Target, a DUF5049 domain-containing protein from Lactobacillaceae (possibly a single domain of it): MNKLHKEVEELGKLRLEILQIRDTGETNMFDTKEVERLAYYYNCHRLVNLLHENPSMYLKFIMTGWFY

Starting design, an 84-residue minibinder: SLELKDFSPEELEEIASKLIENVKKALKKAGVSDEEIEETAEELRSRLNSREALLEFVRNAVRYAGPPKGKGGELESLKAILEQ

The two are predicted to dock like this:
């Protein structure tokens, strides 16, 4: 598996973590601090890291379905 | 009942603008610099060059930011997003 395939696979897992938090219905997905808190509680570690390191990338996904 | 596809380009532009303002507010709250906030907003706006692009933008926002499926229709989800 080359680097591109691995990167795509990890983005797919990250997408699923975001949708898991959305599906809880517990927060406004624009409230990045609350999303981070829930992501931590539900062990969505990729999402926690994304919100910490690149909230712009997170919000682009929320608006477009794409991280970039 | 009214669906997103029934909105005029002007109505879709207004909705997209409100969604982008929501993005900017969220980035500000997250501590992102004003320069990066404006860059992100402009990147999103640059995608909105047709009615079809506007409709897709609003639909994707509903899909990924809105309430879980099964909690009302597409318009109800949009209202919830915009009222936040």

The site centres on a hydrophobic patch formed by target Phe30, Pro55, Leu59, Ile62 and Met63, bordered by polar residues such as Arg22, Asn28, Ser56 and Lys60. The binder covers the patch mainly with helices 1 and 3, while helix 2 runs past target Ser56 and Lys60. Every structure and binding outcome described here is computed, not measured. Each variant is built on and compared with the template, the best design up to that point. Residues belong to the binder unless assigned to the target.

Leu19Gln, Glu43Lys and Ile81Leu together are predicted to be strongly unfavorable. In the template, Leu19 (helix 1) rests on target Met63, Ile81 (helix 4) on target Phe30, and Glu43 (helix 2) forms a salt bridge with target Lys60. The variant cannot be placed reliably, so its contacts are unknown. A polar amide beside methionine and a reversed charge beside lysine are plausible liabilities.

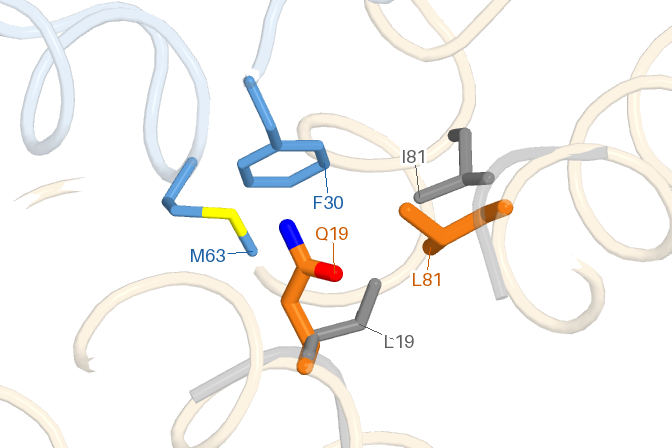
Leu19Gln and Ile81Leu near target Phe30 and Met63, with the variant laid onto the template's pose; old side chains are gray, new ones orange and target residues blue. Here and below, any dashes link polar atoms that lie close in one sampled model; the text counts only contacts that most of the models share.

Set against the template, the Leu19Val, Phe57Ile, Asn60Tyr variant is predicted to bind far more weakly. Val19 still reaches target Met63, but in helix 3 Ile57 loses that residue and keeps only target Thr64. Tyr60 lies across target Met63, Thr64 and Gly65, giving up the hydrogen bond from Asn60 to the Thr64 backbone. The added surface may not compensate for that bond.

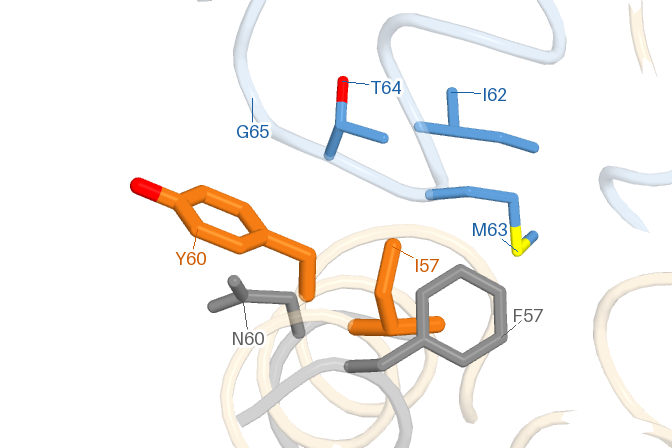
Asn60Tyr and Phe57Ile with target Ile62, Met63, Thr64 and Gly65.

Consider Leu19Arg, Leu44Lys and Arg63Gln, which jointly worsen predicted binding by a wide margin. No dependable binding mode emerges. Template Leu19 and Leu44 (helix 2) both contact target Met63, so the edits probably bring charges into a nonpolar cluster. Arg63 (helix 3) bonds to target Arg22 through its backbone, which glutamine could in principle also do.

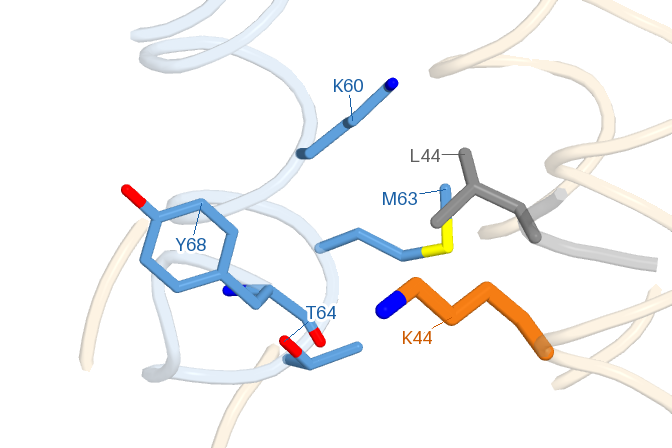
Leu44Lys with target Lys60, Met63, Thr64 and Tyr68.

The Glu21Arg, Phe57Leu variant's modelled grip on the target is tighter than before. Position 21 (helix 1) has no persistent target contact in either form. Leu57 keeps target Met63 and releases target Thr64; elsewhere, Tyr64 reaches target Arg15 and the Ile81 backbone bonds to target Asn28. Leucine may fit more comfortably beside the methionine, though the contacts do not settle which edit helps. Both enter the template.

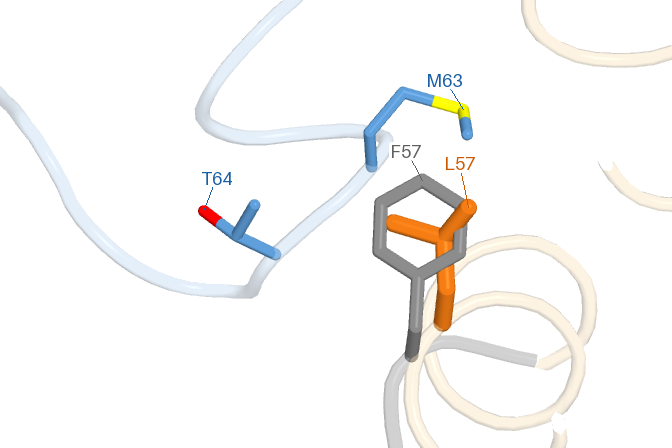
Phe57Leu with target Met63 and Thr64.

Combining Ala26Val, Leu27Asn and Glu43Gln is highly unfavorable in the prediction. In helix 1, Val26 moves from target Leu59 to Asp31. Asn27 abandons the leucine's contacts with target Pro55, Ser56 and Leu59, bonding instead to target Phe30 and Thr32. Gln43 reduces the salt bridge with target Lys60 to a neutral hydrogen bond. Helix 1 appears to have slipped off its hydrophobic seat.

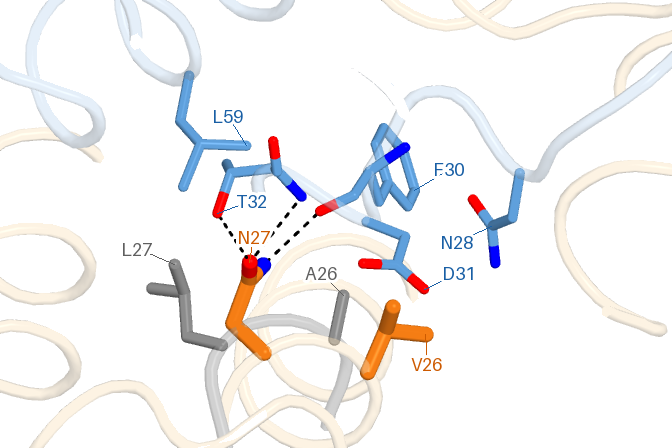
Leu27Asn and Ala26Val with target Asn28, Phe30, Asp31, Thr32 and Leu59, with the template laid onto the variant's pose.

Relative to the template, the Thr40Ile, Glu43Ala, Ala80Leu variant is expected to bind more weakly. Ile40 (helix 2) adds target Ser56 to its contact with Lys60, and position 80 (helix 4) still only grazes target Asn28. Ala43 loses both the salt bridge to target Lys60 and a contact with target Tyr68. Leaving the lysine without its acidic partner is a likely cost.

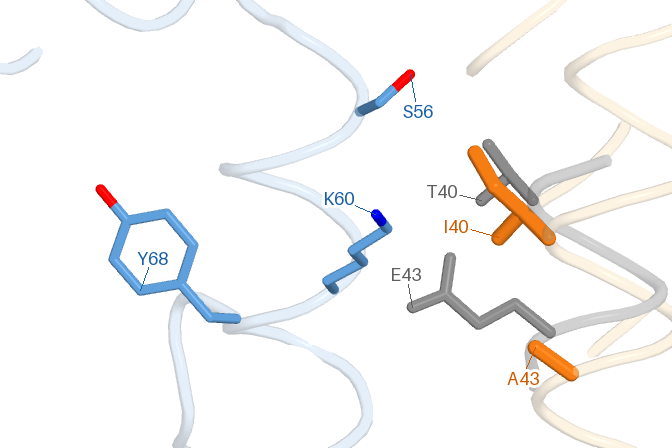
Thr40Ile and Glu43Ala with target Ser56, Lys60 and Tyr68.

Take Thr40Ser, Tyr64Asn and Ala65Leu, which together sharply worsen computed binding. Template Tyr64 (helix 3) hydrogen-bonds to target Arg15 and lies against target Leu19, Phe61, Ile62 and Gly65. Asn64 bonds to the Phe61 and Ile62 backbones but covers only Ile62. Ser40 largely withdraws from target Lys60, while Leu65 adds target Met29 to its contact with Phe30. The missing ring probably leaves a broad surface uncovered.

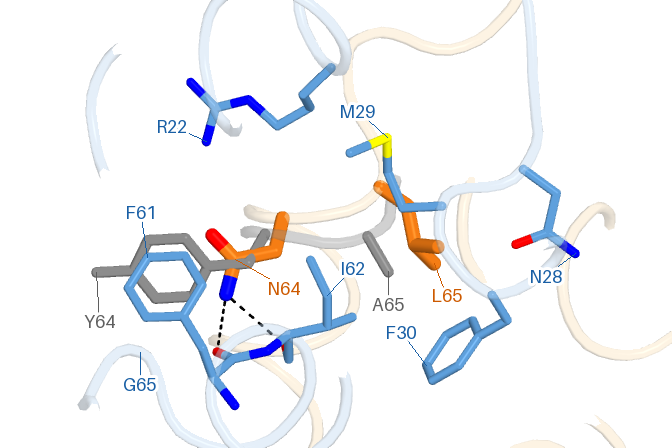
Tyr64Asn and Ala65Leu with target Arg22, Asn28, Met29, Phe30, Phe61, Ile62 and Gly65.

With Leu44Phe, Ala65Glu and Pro68Ser, the predicted grip is much looser than before, and the variant's placement is uncertain. In the template, Leu44 meets target Met63, Ala65 meets target Phe30, and loop residue Pro68 meets target Arg22 and Asp23. Crowding at the methionine, a charge against the aromatic ring and a floppier loop could each contribute.

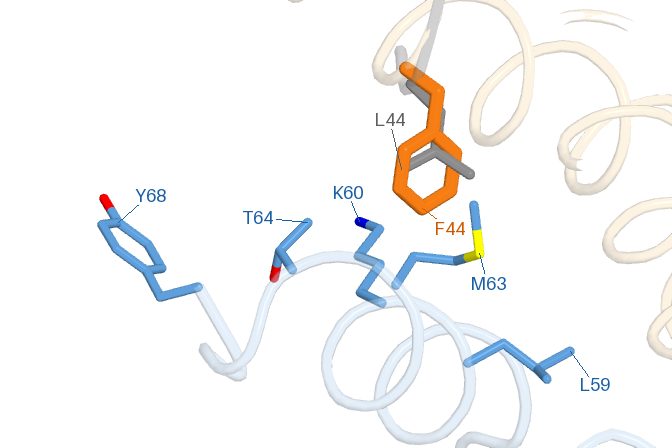
Leu44Phe with target Leu59, Lys60, Met63, Thr64 and Tyr68.

Asn22Ser, Leu27Phe and Arg63Glu are, as a set, predicted to be very unfavorable. Ser22 (helix 1) no longer reaches target Phe30, and Phe27 keeps target Ser56 and Leu59 but loses Pro55. Glu63 retains the backbone bond to target Arg22 and removes a positive charge near target Arg15. Any relief seems outweighed by poorer packing along helix 1 and loss of the Glu43 salt bridge.

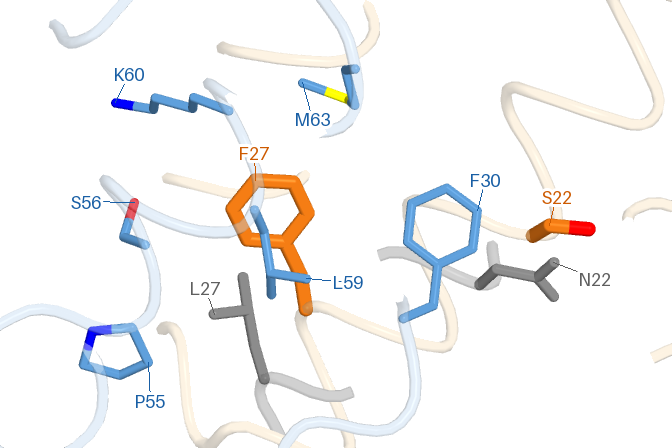
Leu27Phe and Asn22Ser with target Phe30, Pro55, Ser56, Leu59, Lys60 and Met63.

Compared with the template, the Arg63Lys, Tyr64Lys, Pro68Lys variant binds much more weakly in the model. Lys63 preserves the backbone bond to target Arg22. Lys64 contacts target Phe61 and Ile62 but loses Arg15, Leu19 and Gly65. Lys68 replaces the proline's contacts with a like charge near target Arg22. This arginine-bearing edge appears poorly suited to extra positive charge.

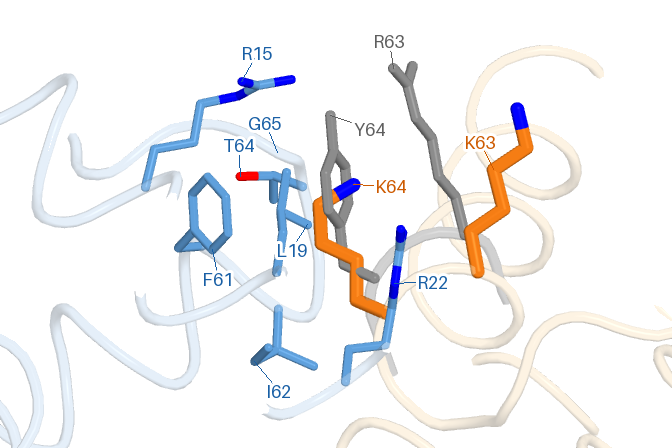
Tyr64Lys and Arg63Lys with target Arg15, Leu19, Arg22, Phe61, Ile62, Thr64 and Gly65.

Consider Lys29Arg, Ala30Gln and Gly66Met, which together improve predicted binding. In helix 1, Lys29 only brushes target Lys33, whereas Arg29 bonds to the target Phe30 backbone. Gln30 keeps the alanine's contact with target Pro55 and adds hydrogen bonds to target Thr32 and the Leu51 backbone. In the loop, Met66 rests on target Asn28, where glycine merely skirts target Arg22. Longer side chains seem to engage unused groups at the rim while sparing the core, although their individual shares are unknown. All three enter the template.

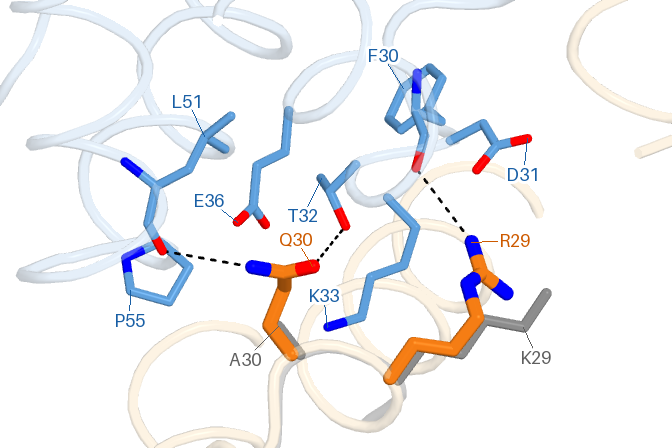
Ala30Gln and Lys29Arg with target Phe30, Asp31, Thr32, Lys33, Glu36, Leu51 and Pro55.

The Leu19Ile, Tyr64Lys, Ala80Gln variant's computed grip is far looser than before. Ile19 retains target Phe30 and Met63, and Gln80 loses only a marginal contact with target Asn28. Lys64 keeps target Phe61, Ile62 and Gly65 but forfeits target Leu19 and the hydrogen bond to target Arg15. Position 64 is the likeliest cause, though it is not isolated.

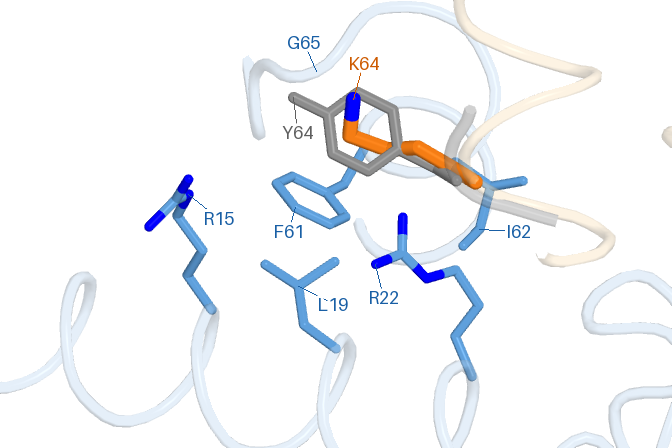
Tyr64Lys with target Arg15, Leu19, Arg22, Phe61, Ile62 and Gly65.

The combination of Gln30Tyr, Glu36Ser and Leu57Trp is modelled as strongly unfavorable. Tyr30 lies against target Thr32, Leu51 and Pro55 and bonds to target Glu36, but loses the glutamine's hydrogen bonds. Ser36 (helix 2) drops the bond to target Ser56. Trp57 covers target Met63 and Thr64, while Asn60 loses its bond to the Thr64 backbone. Bulkier rings may be disturbing well-placed polar contacts.

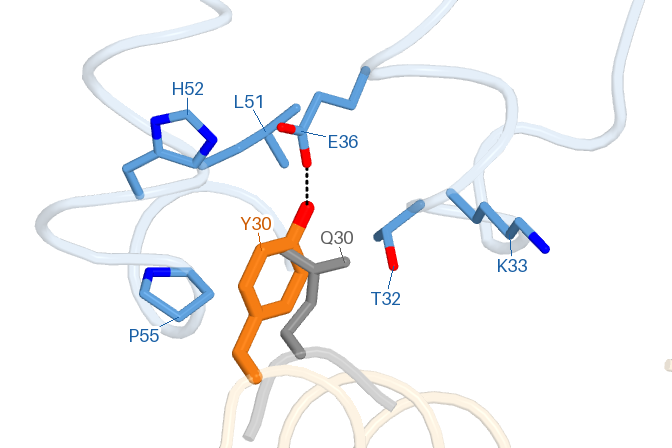
Gln30Tyr with target Thr32, Lys33, Glu36, Leu51, His52 and Pro55.

Measured by prediction against the template, the Leu27Ala, Leu44Ala, Ala61Ile variant binds far more weakly. Ala27 loses target Pro55 and Ser56 and scarcely reaches Leu59, while Ala44 still meets target Met63. Ile61 (helix 3) presses on target Phe30 and Met63, which alanine only skims, and Leu19 loses both. The isoleucine may wedge helix 1 away just as its own packing is thinned.

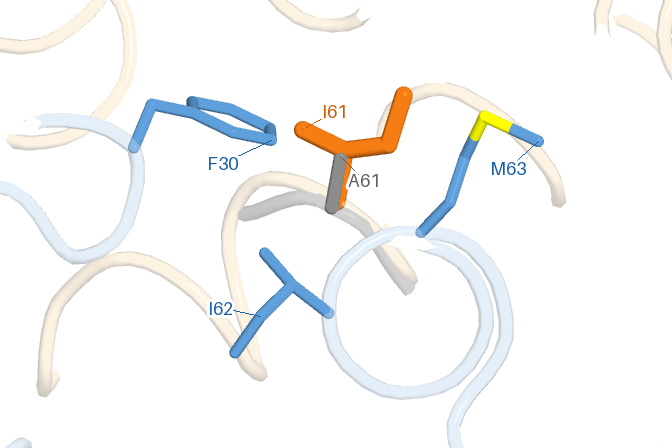
Ala61Ile with target Phe30, Ile62 and Met63.

Take Leu27Glu, Tyr64Arg and Ala65Ser, which jointly worsen expected binding. Glu27 bonds to target Ser56 and keeps Leu59 but loses Pro55. Ser65 preserves the alanine's contacts with target Met29 and Phe30. Arg64 bonds to the backbone of target Phe61, Ile62 and Met63 but loses Arg15 and Leu19, and Asn60 detaches from target Thr64. The new bonds apparently fall short of repaying these losses.

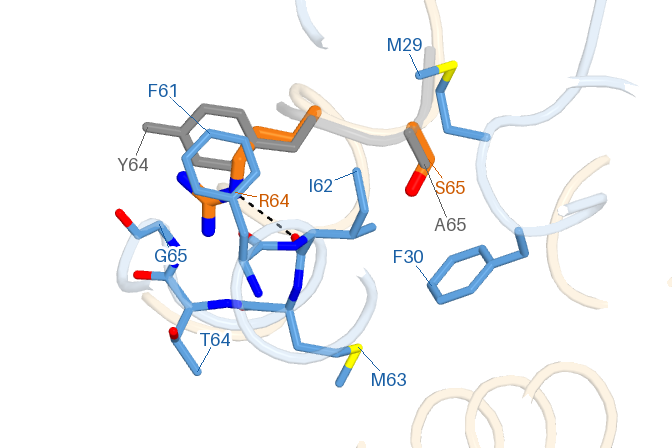
Tyr64Arg and Ala65Ser with target Met29, Phe30, Phe61, Ile62, Met63, Thr64 and Gly65.

With Tyr64Arg and Lys79Ile, the predicted grip is looser than before. Position 79 (helix 4) stays clear of the target in both forms. Arg64 again trades target Arg15 and Leu19 for backbone bonds, and Asn60 again loses target Thr64. This points to the arginine as the cost, although an indirect effect of Ile79 remains possible.

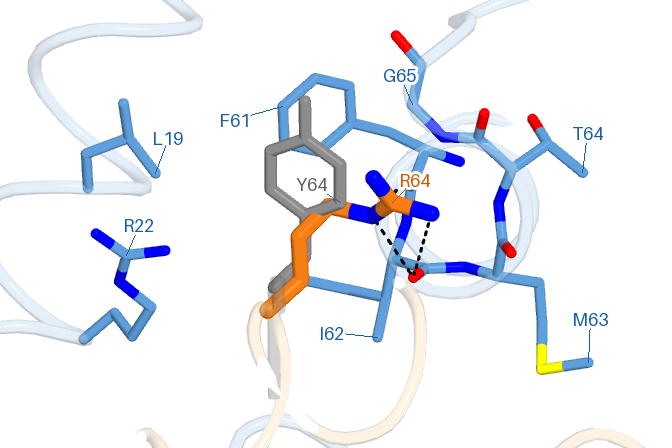
Tyr64Arg with target Leu19, Arg22, Phe61, Ile62, Met63, Thr64 and Gly65.

Leu27Val, Arg29His and Arg63Gly together are computed to be highly unfavorable. The shorter Val27 keeps target Ser56 and Leu59 but misses Pro55. His29 touches target Lys33 instead of bonding to the Phe30 backbone, and Gln30 loses its bond to target Leu51. Gly63 keeps the backbone bond to target Arg22 but may destabilize helix 3.

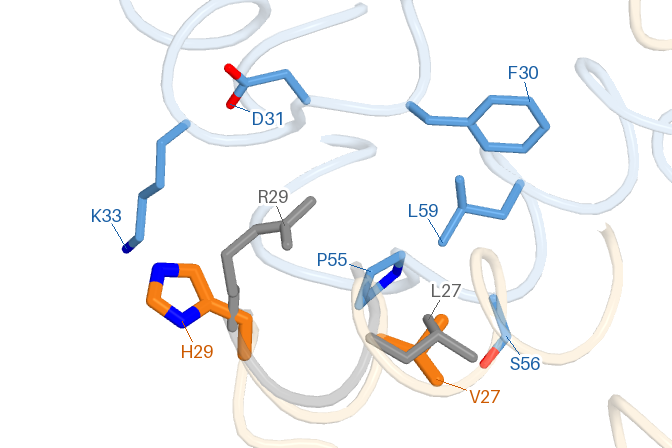
Leu27Val and Arg29His with target Phe30, Asp31, Lys33, Pro55, Ser56 and Leu59.

The best design overall carries Glu21Arg, Lys29Arg, Ala30Gln, Phe57Leu and Gly66Met. It is predicted to bind far better than the starting design, with a confidently modelled interface.

Final design: SLELKDFSPEELEEIASKLIRNVKKALKRQGVSDEEIEETAEELRSRLNSREALLELVRNAVRYAMPPKGKGGELESLKAILEQ

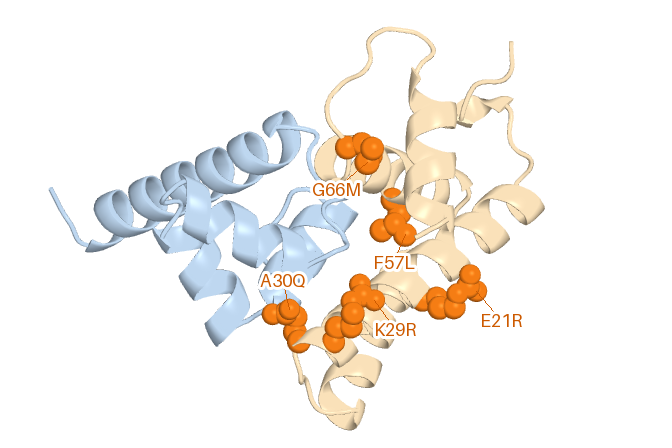
The final complex, with the target pale blue, the binder pale orange and side chains that differ from the start shown as orange spheres.

Because edits always come in groups, preferences at single positions are inferences. The predictions favor a closely fitted aliphatic core: Leu19, Val23, Leu44 and Leu57 around target Met63, with small residues at 26, 61 and 65. They favor leucine at 27, where every replacement loses target Pro55, and tyrosine at 64, where every replacement loses target Arg15 and Leu19.

At the rim, they favor long hydrogen-bonding side chains at 29 and 30, Met66 against target Asn28, Glu36 facing target Ser56, an acid at 43 for target Lys60, and Asn60 bonded to the target Thr64 backbone. They disfavor charges in the core, bulkier residues that crowd it, extra positive charge near target Arg15 and Arg22, and new hydrogen bonds gained at the expense of hydrophobic coverage.